A Nanobody Against a Contact-Dependent Growth Inhibition Immunity Protein

A glutamate, offering its carboxylate from a helix, stands out in a site built mostly of nonpolar side chains. The site belongs to a contact-dependent growth inhibition system immunity protein from Gammaproteobacteria, possibly represented here by a single domain, and the binder is a 118-residue nanobody. Nothing here is measured: every structure and every effect on binding comes from computation.

Target: MTTFRKLIGNINVTKNPIQQSSLELWFERVIDIPFEELSVEDICRAIRQKLCIEQLIPRVLEVLADDPLAGEYYDGELISALSTIKIEDVKNKGIVLSKSKK

Starting nanobody: QVQLVESGGGLVQAGGSLRLSCAASGSIDSILVMGWYRQAPGKERELVAAINIVTGSTYYADSVKGRFTISRDNAKNTVYLQMNSLKPEDTAVYYCAALHLLTGRLYWGQGTQVTVSS

The predicted pose of the binder on its target:
């Protein structure tokens, strides 16, 4: 089963949970979830963060075919997330999550 | 904004082959994925095959792996579905679809009937 852990491996995260970003906490929550079990919101967040876009595409295609306005929090959330990515974002691999830029 | 025109459907005996074509026009520079869905009577529409226009990577449903091949022309505006070793279970209306990045939407063709007789 496809997961973020299988695709991008171990991710170095902040040792101190108080200092972890919300993005790091989210990623720890979803890293072992099979892509077919991800919620629509988790798919949308992964797309906005440009994580594994190519591997998410088959699931995105199935969701959009069933409901063009799919969204967890509002209608059209998934199409809105897709509109934020560029062609070059699809080509990139090996994305590493990091702390907020200083 | 994107128009899709399918061709190549028809009637074929089991074990035969068909080749479907889908030509895209309009705002094609923003198409990320083109693919084929099918819908048999009384069943839900299912994704059959897809190709990432940017990377060339392909996806196939398990039911068609090894029998169907999706490909594209050099201009990236036409995709093909080569369907070999056809079975009666492949009988469906086949729809071309394109995922457009700027809108985030799927665009659909009109569909083409494929009928596989035993």
């Amino acid at each position: 089963m496809t997961t973020f852990r299988k695709l991008i491996g171990n991710i170095n995260v902040t040792k101190n949970p108080i200092q972890q970003s919300s993005l790091e906490l989210w990623f720890e929550r979803v890293i072992d979830i099979p892509f077919e079990e991800l919620s629509v919101e988790d798919i949308c967040r992964a797309i906005r963060q440009k994580l594994c876009i190519e591997q998410l595409i088959p699931r995105v295609l199935e969701v959009l075919a069933d409901d063009p306005l799919a969204g967890e929090y509002y209608d059209g959330e998934l199409i809105s997330a897709l509109s934020t990515i560029k062609i070059e974002d699809v080509k990139n691999k090996g994305i590493v999550l990091s702390k907020s830029k200083k | 904004q994107v128009q899709l025109v399918e061709s190549g459907g028809g009637l074929v005996q089991a074990g035969g082959s068909l080749r479907l074509s889908c030509a895209a026009s309009g705002s094609i520079d923003s198409i990320l994925v083109m693919g084929w869905y099918r819908q048999a009577p009384g069943k839900e529409r299912e994704l059959v095959a897809a190709i990432n226009i940017v990377t060339g990577s392909t996806y196939y449903a398990d039911s068609v792996k090894g029998r169907f091949t999706i490909s594209r022309d050099n201009a990236k505006n036409t995709v093909y579905l080569q369907m070999n070793s056809l079975k009666p279970e492949d009988t469906a209306v086949y729809y071309c679809a394109a995922l457009h990045l700027l809108t985030g939407r799927l665009y659909w063709g009109q569909g083409t009937q494929v009928t596989v007789s035993s």

Residues are numbered sequentially along each chain, not by an antibody scheme. The glutamate is the target's E54, and it accepts hydrogen bonds from the binder's T55 and S57 in CDR2. Also in CDR2, V54 rests against the target's I87 and K91, and Y59 against its P58. In CDR1, L32 and V33 meet the target's I57, with L32 also reaching its V90. In CDR3, L99 covers the target's L61, L101 its I85 and I87, and L106 its L64 and A65. The framework contributes L47 and W108 as packing surfaces, and Y37 and R45 as hydrogen-bond partners for the target's backbone.

Every edit is to the binder, and each variant is made from and compared with the current lead, initially the starting nanobody.

1. Carrying G104D, the binder is predicted to bind far worse than the current lead. G104 in CDR3 lies just within reach of the target's L64, I79 and L82, and with aspartate there the complex cannot be modelled reliably. A carboxylate is costly to bury among aliphatic groups, and the loop may also need glycine's small size or flexibility. The edit is dropped.

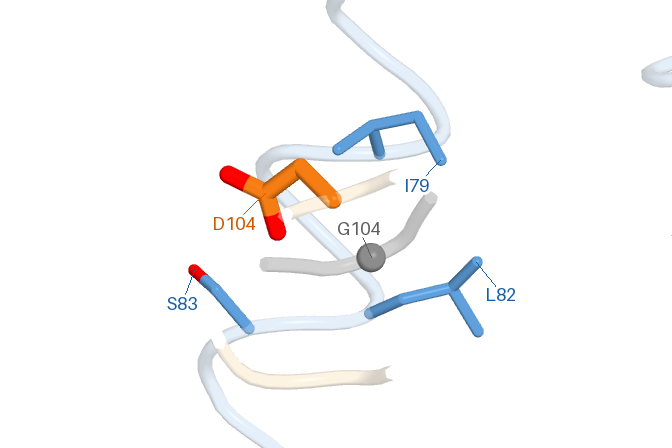
G104D beside the target's I79, L82 and S83, with the old side chain gray, the new one orange and target residues blue. Here and below, any dashes link polar atoms that lie close in one sampled model; the text counts only contacts that most of the models share.

2. As a result of M34V and V54D, predicted affinity decreases. Position 34 in CDR1 has no lasting contact with the target as either residue. At position 54, aspartate stays against the target's I87 but gives up valine's contact with K91, and the binder's T55 loses its packing against the target's E54. This looser fit may contribute, but the pair does not show which edit is responsible. Neither is kept.

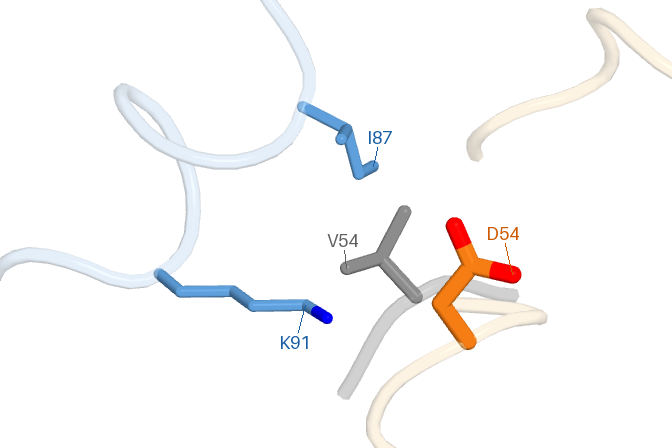
V54D with the target's I87 and K91.

3. In simulations of the complex, the variant with S57P and G104D binds far less favorably than the current lead. No dependable binding mode emerges. Proline lacks the hydroxyl that S57 offers the target's E54, and it constrains the CDR2 backbone. G104D alone already produces a loss of this kind, however, so little is learned about the proline. The lead is unchanged.

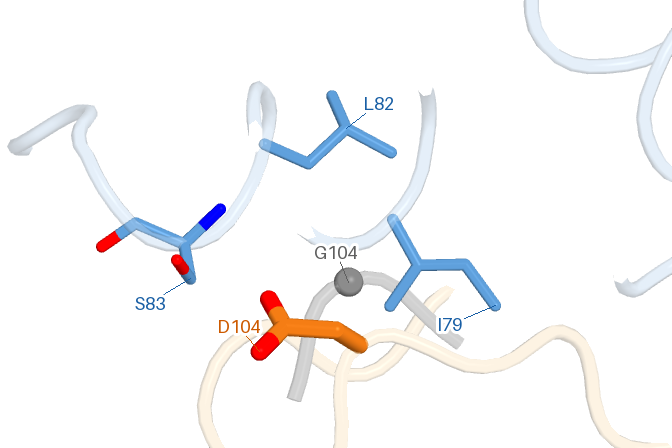
G104D near the target's I79, L82 and S83.

4. Per the model, binding after S57N and L106F moves sharply downward. The original serine bonds to the target's E54, and the leucine lies over its L64 and A65; the variant's placement is too uncertain to assign new contacts. Asparagine can still donate a hydrogen bond, whereas a rigid phenyl ring may fit poorly where leucine meets the helix. That suspicion goes untested, and both edits are dropped.

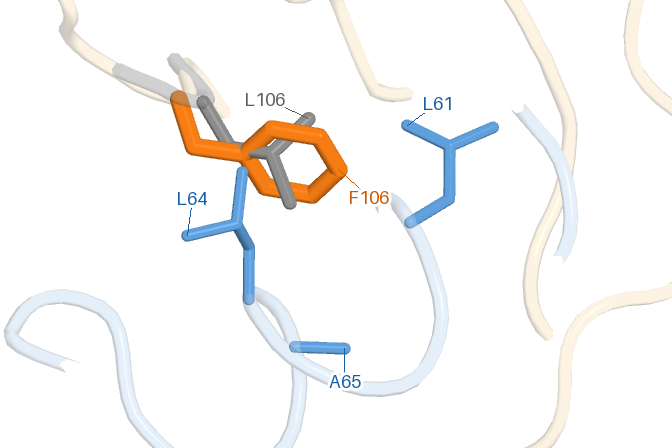
L106F with the target's L61, L64 and A65.

5. The computed verdict on S57A and R105F is reduced binding. Alanine replaces the hydrogen bond to the target's E54 with simple packing. In CDR3, phenylalanine settles against the target's I79, where arginine only grazes L69 and I79. The added nonpolar contact does not yield a net gain, and the cost cannot be assigned to either edit. The lead stands.

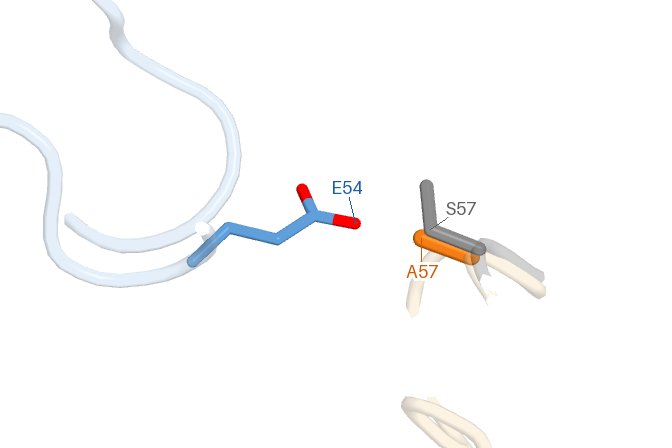
S57A beside the target's E54.

6. There is reason to expect that L32V and Y59L make binding much weaker. Both shrink side chains at the interface: L32 spans the target's I57 and V90, and the ring of Y59 lies against its P58. The variant has no trustworthy modelled position. Valine may fall short, and leucine lacks the flat face that suits a proline ring, so either could matter. Neither is carried forward.

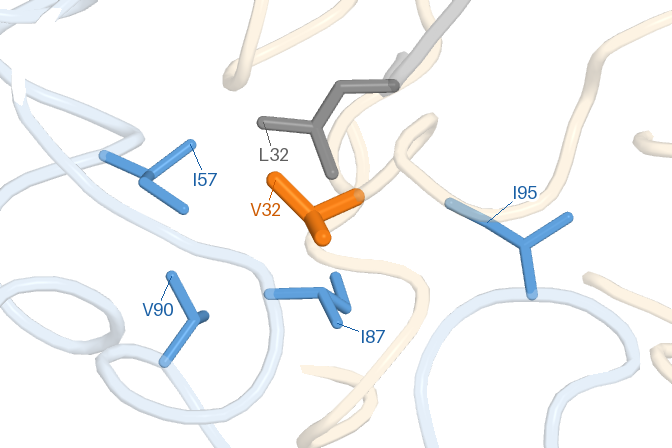
L32V among the target's I57, I87, V90 and I95.

7. Carrying L32I and L99A, the binder is expected to bind much worse than the current lead. The model cannot place it with confidence. Isoleucine keeps leucine's volume but branches nearer the backbone, changing the shape offered to the target's I57 and V90. Alanine removes most of the CDR3 side chain that covers the target's L61. Poorer nonpolar fit is plausible at either position, and both edits are discarded.

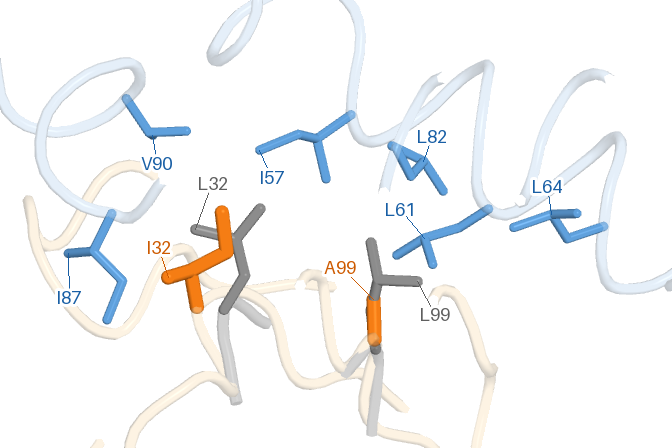
L32I and L99A with the target's I57, L61, L64, L82, I87 and V90.

8. As a result of L32E and Y59R, computed affinity falls steeply. Charged side chains replace the leucine facing the target's I57 and V90 and the tyrosine facing its P58, and no reliable complex is found. These nonpolar partners offer little to repay a charge for the water it loses, which may explain the result, though the edits are not separated. The lead remains.

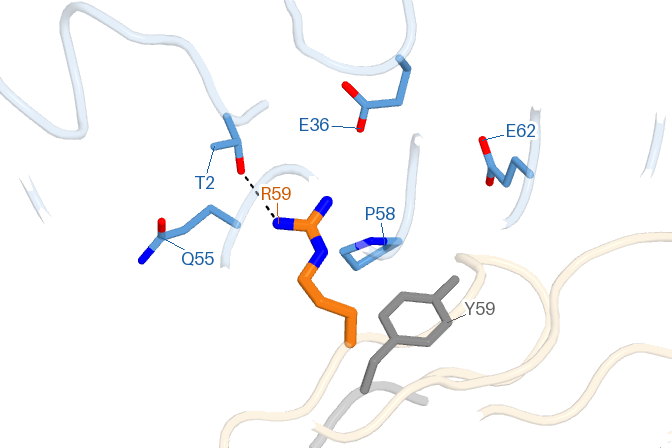
Y59R with the target's P58 and nearby T2, E36, Q55 and E62.

9. In simulations, the variant with L32I and S57P binds far less favorably than the current lead. Its position on the target is again unresolved. It reshapes the side chain against the target's I57 and V90 while removing a donor to its E54. Each edit has appeared only in strongly disfavored pairs, so neither can be singled out, and neither is kept.

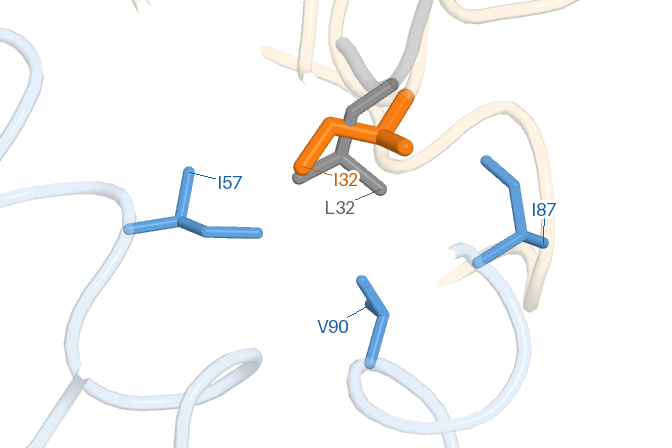
L32I with the target's I57, I87 and V90.

10. Per the model, binding after M34V alone moves downward. Neither methionine nor valine holds a contact with the target, and the one gain, the binder's R105 settling against the target's I79, does not explain a loss. This position usually points into a nanobody's core, so the effect may be indirect. The result also means that V54D need not have caused the decline in variant 2. The lead is unchanged.

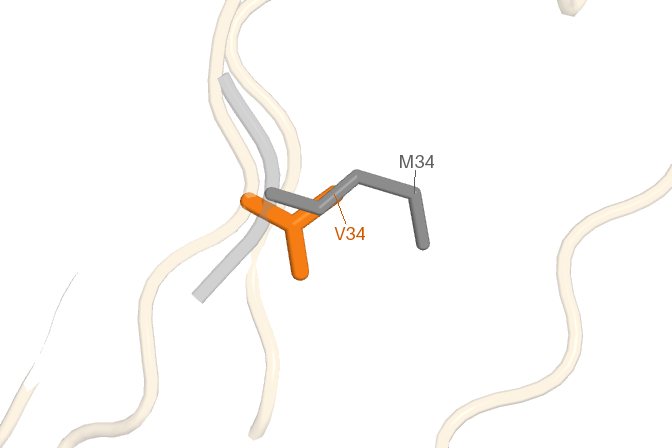
M34V, with no target residue near enough to be drawn.

11. The computed verdict on V33A and L102A is improved binding. In CDR1, alanine only brushes the target's I57, against which valine sits firmly. In CDR3, position 102 keeps its marginal contact with the target's S83. The contacts do not account for the gain; less bulk may let neighboring residues seat better, but the credit belongs to the pair. This variant becomes the current lead.

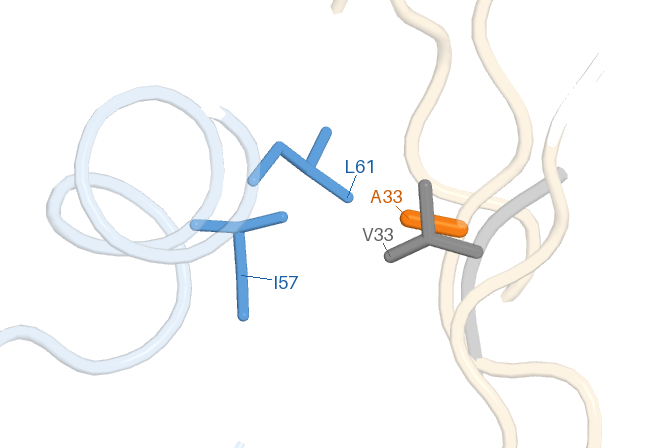
V33A with the target's I57 and L61.

12. There is reason to expect that M34V, made on this new lead, makes binding stronger. The residue still has no persistent contact with the target. The same edit is unfavorable in variant 10, so its effect depends on V33A, L102A or both. One possibility is that adjacent positions 33 and 34 jointly set how CDR1 lies. M34V joins the lead.

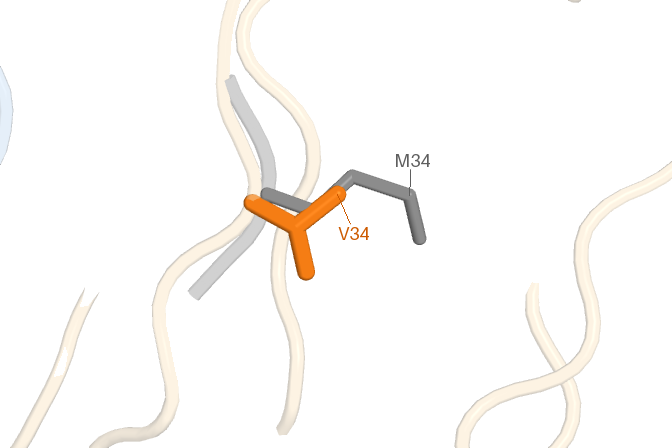
M34V, shown without target residues because none lies close enough.

13. Carrying L32F and R105I, the binder is predicted to bind worse than the current lead. Phenylalanine retains leucine's contacts with the target's I57 and V90, so a ring can be accommodated there. Isoleucine loses arginine's faint touch on the target's I79, while the binder's T55 gains contact with the target's K91. These small shifts do not clearly explain the decline, and both edits are dropped.

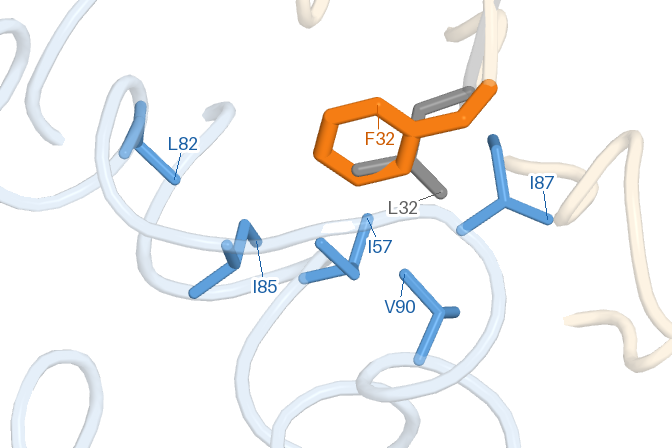
L32F among the target's I57, L82, I85, I87 and V90.

14. As a result of A33G and S57Q, modelled affinity decreases. Glycine still skims the target's I57 but loses alanine's light contact with L61. The longer glutamine lies against the target's E54 and hydrogen-bonds to its Q55 instead. The binder's T55 gains the target's K91, but its L99 comes away from the target's L61. Uncovering that leucine may be the cost, though either edit could cause it. The lead stands.

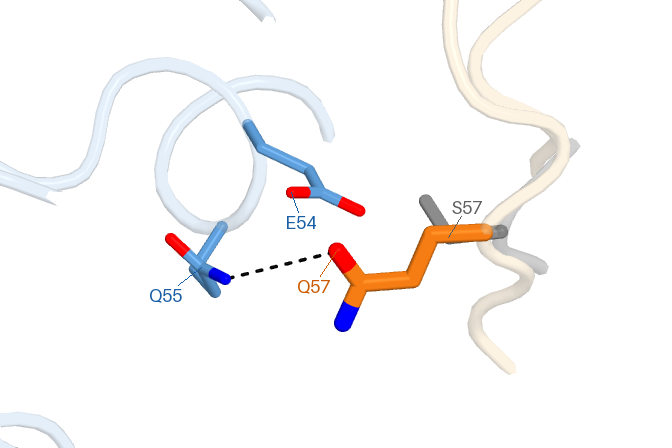
S57Q with the target's E54 and Q55.

15. In simulations, the variant with V54D and L106E binds much less favorably than the current lead. Aspartate trades valine's packing against the target's I87 and K91 for a salt bridge to K91, and the binder's N52 gains a hydrogen bond to the target's E54. Glutamate at 106 keeps the target's L64 but loses A65. The new polar bonds apparently cannot repay lost packing and a charge set against a nonpolar helix face. Neither edit is kept.

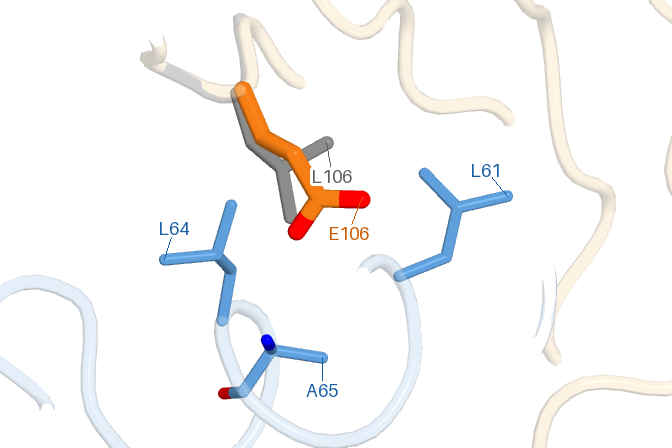
L106E with the target's L61, L64 and A65.

16. Per the model, binding after S57G moves neither up nor down to any clear degree. Glycine gives up the hydrogen bond to the target's E54 and scarcely reaches it. That bond therefore seems dispensable in this lead, perhaps because the binder's T55 also serves the carboxylate, and its loss is a doubtful explanation for the earlier declines involving position 57. The lead keeps serine.

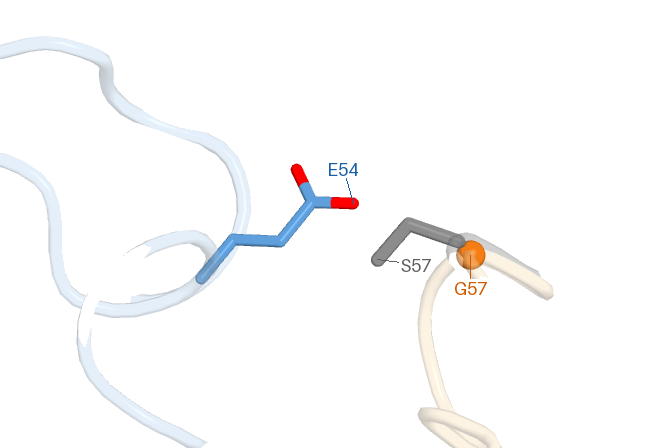
S57G beside the target's E54.

17. The computed verdict on I53W and H100S is improved binding. Neither position 53 in CDR2 nor position 100 in CDR3 makes a sustained contact with the target, before or after. Each adjoins interface residues, so the pair may adjust how the loops present them, but the contacts give no direct explanation. Both edits are carried forward.

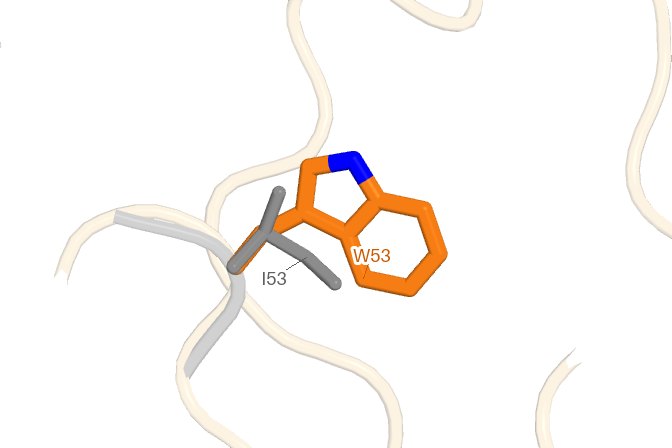
I53W, with no target residue close enough to appear.

This last variant is the best overall, carrying V33A, M34V, I53W, H100S and L102A. It is predicted to bind far better than the starting nanobody, and its interface is modelled with confidence.

Final nanobody: QVQLVESGGGLVQAGGSLRLSCAASGSIDSILAVGWYRQAPGKERELVAAINWVTGSTYYADSVKGRFTISRDNAKNTVYLQMNSLKPEDTAVYYCAALSLATGRLYWGQGTQVTVSS

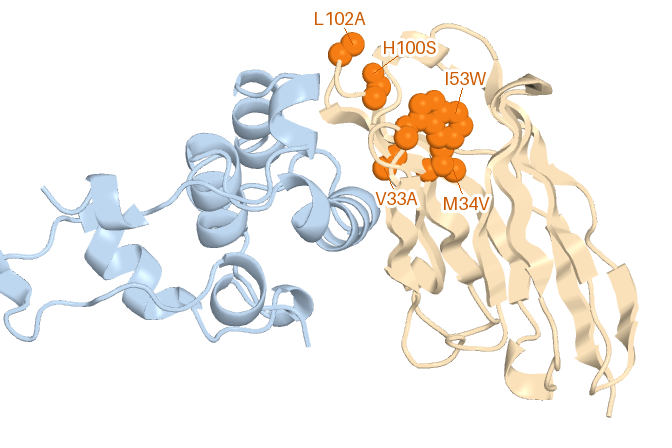
The final complex, with the target pale blue, the binder pale orange and the side chains that differ from the start as orange spheres.

The predictions favor a binder that covers this target's nonpolar surface with closely fitting, uncharged side chains. Leucines do much of the work: L32 on the target's I57 and V90, L99 on its L61, L101 on its I85, K86 and I87, and L106 on its L64 and A65. The binder's V54 covers the target's I87, V90 and K91, and L47 its P58, L61 and E62. Aromatic residues complete the surface, with Y59 on the target's P58, W108 on its A65, and Y37 on its L61 and A65, also bonding to the L61 backbone. The target's E54 is met by small hydroxyl donors, T55 and S57, of which the serine appears optional.

The predictions disfavor aspartate in place of the binder's G104 and, on the weaker evidence of paired edits, charges or altered shapes at its positions 32, 54, 59, 99 and 106, even when a salt bridge forms. The favored edits lie beside the main contacts: alanine at 33 and 102 together, tryptophan at 53 with serine at 100, and valine at 34 once those alanines are in place.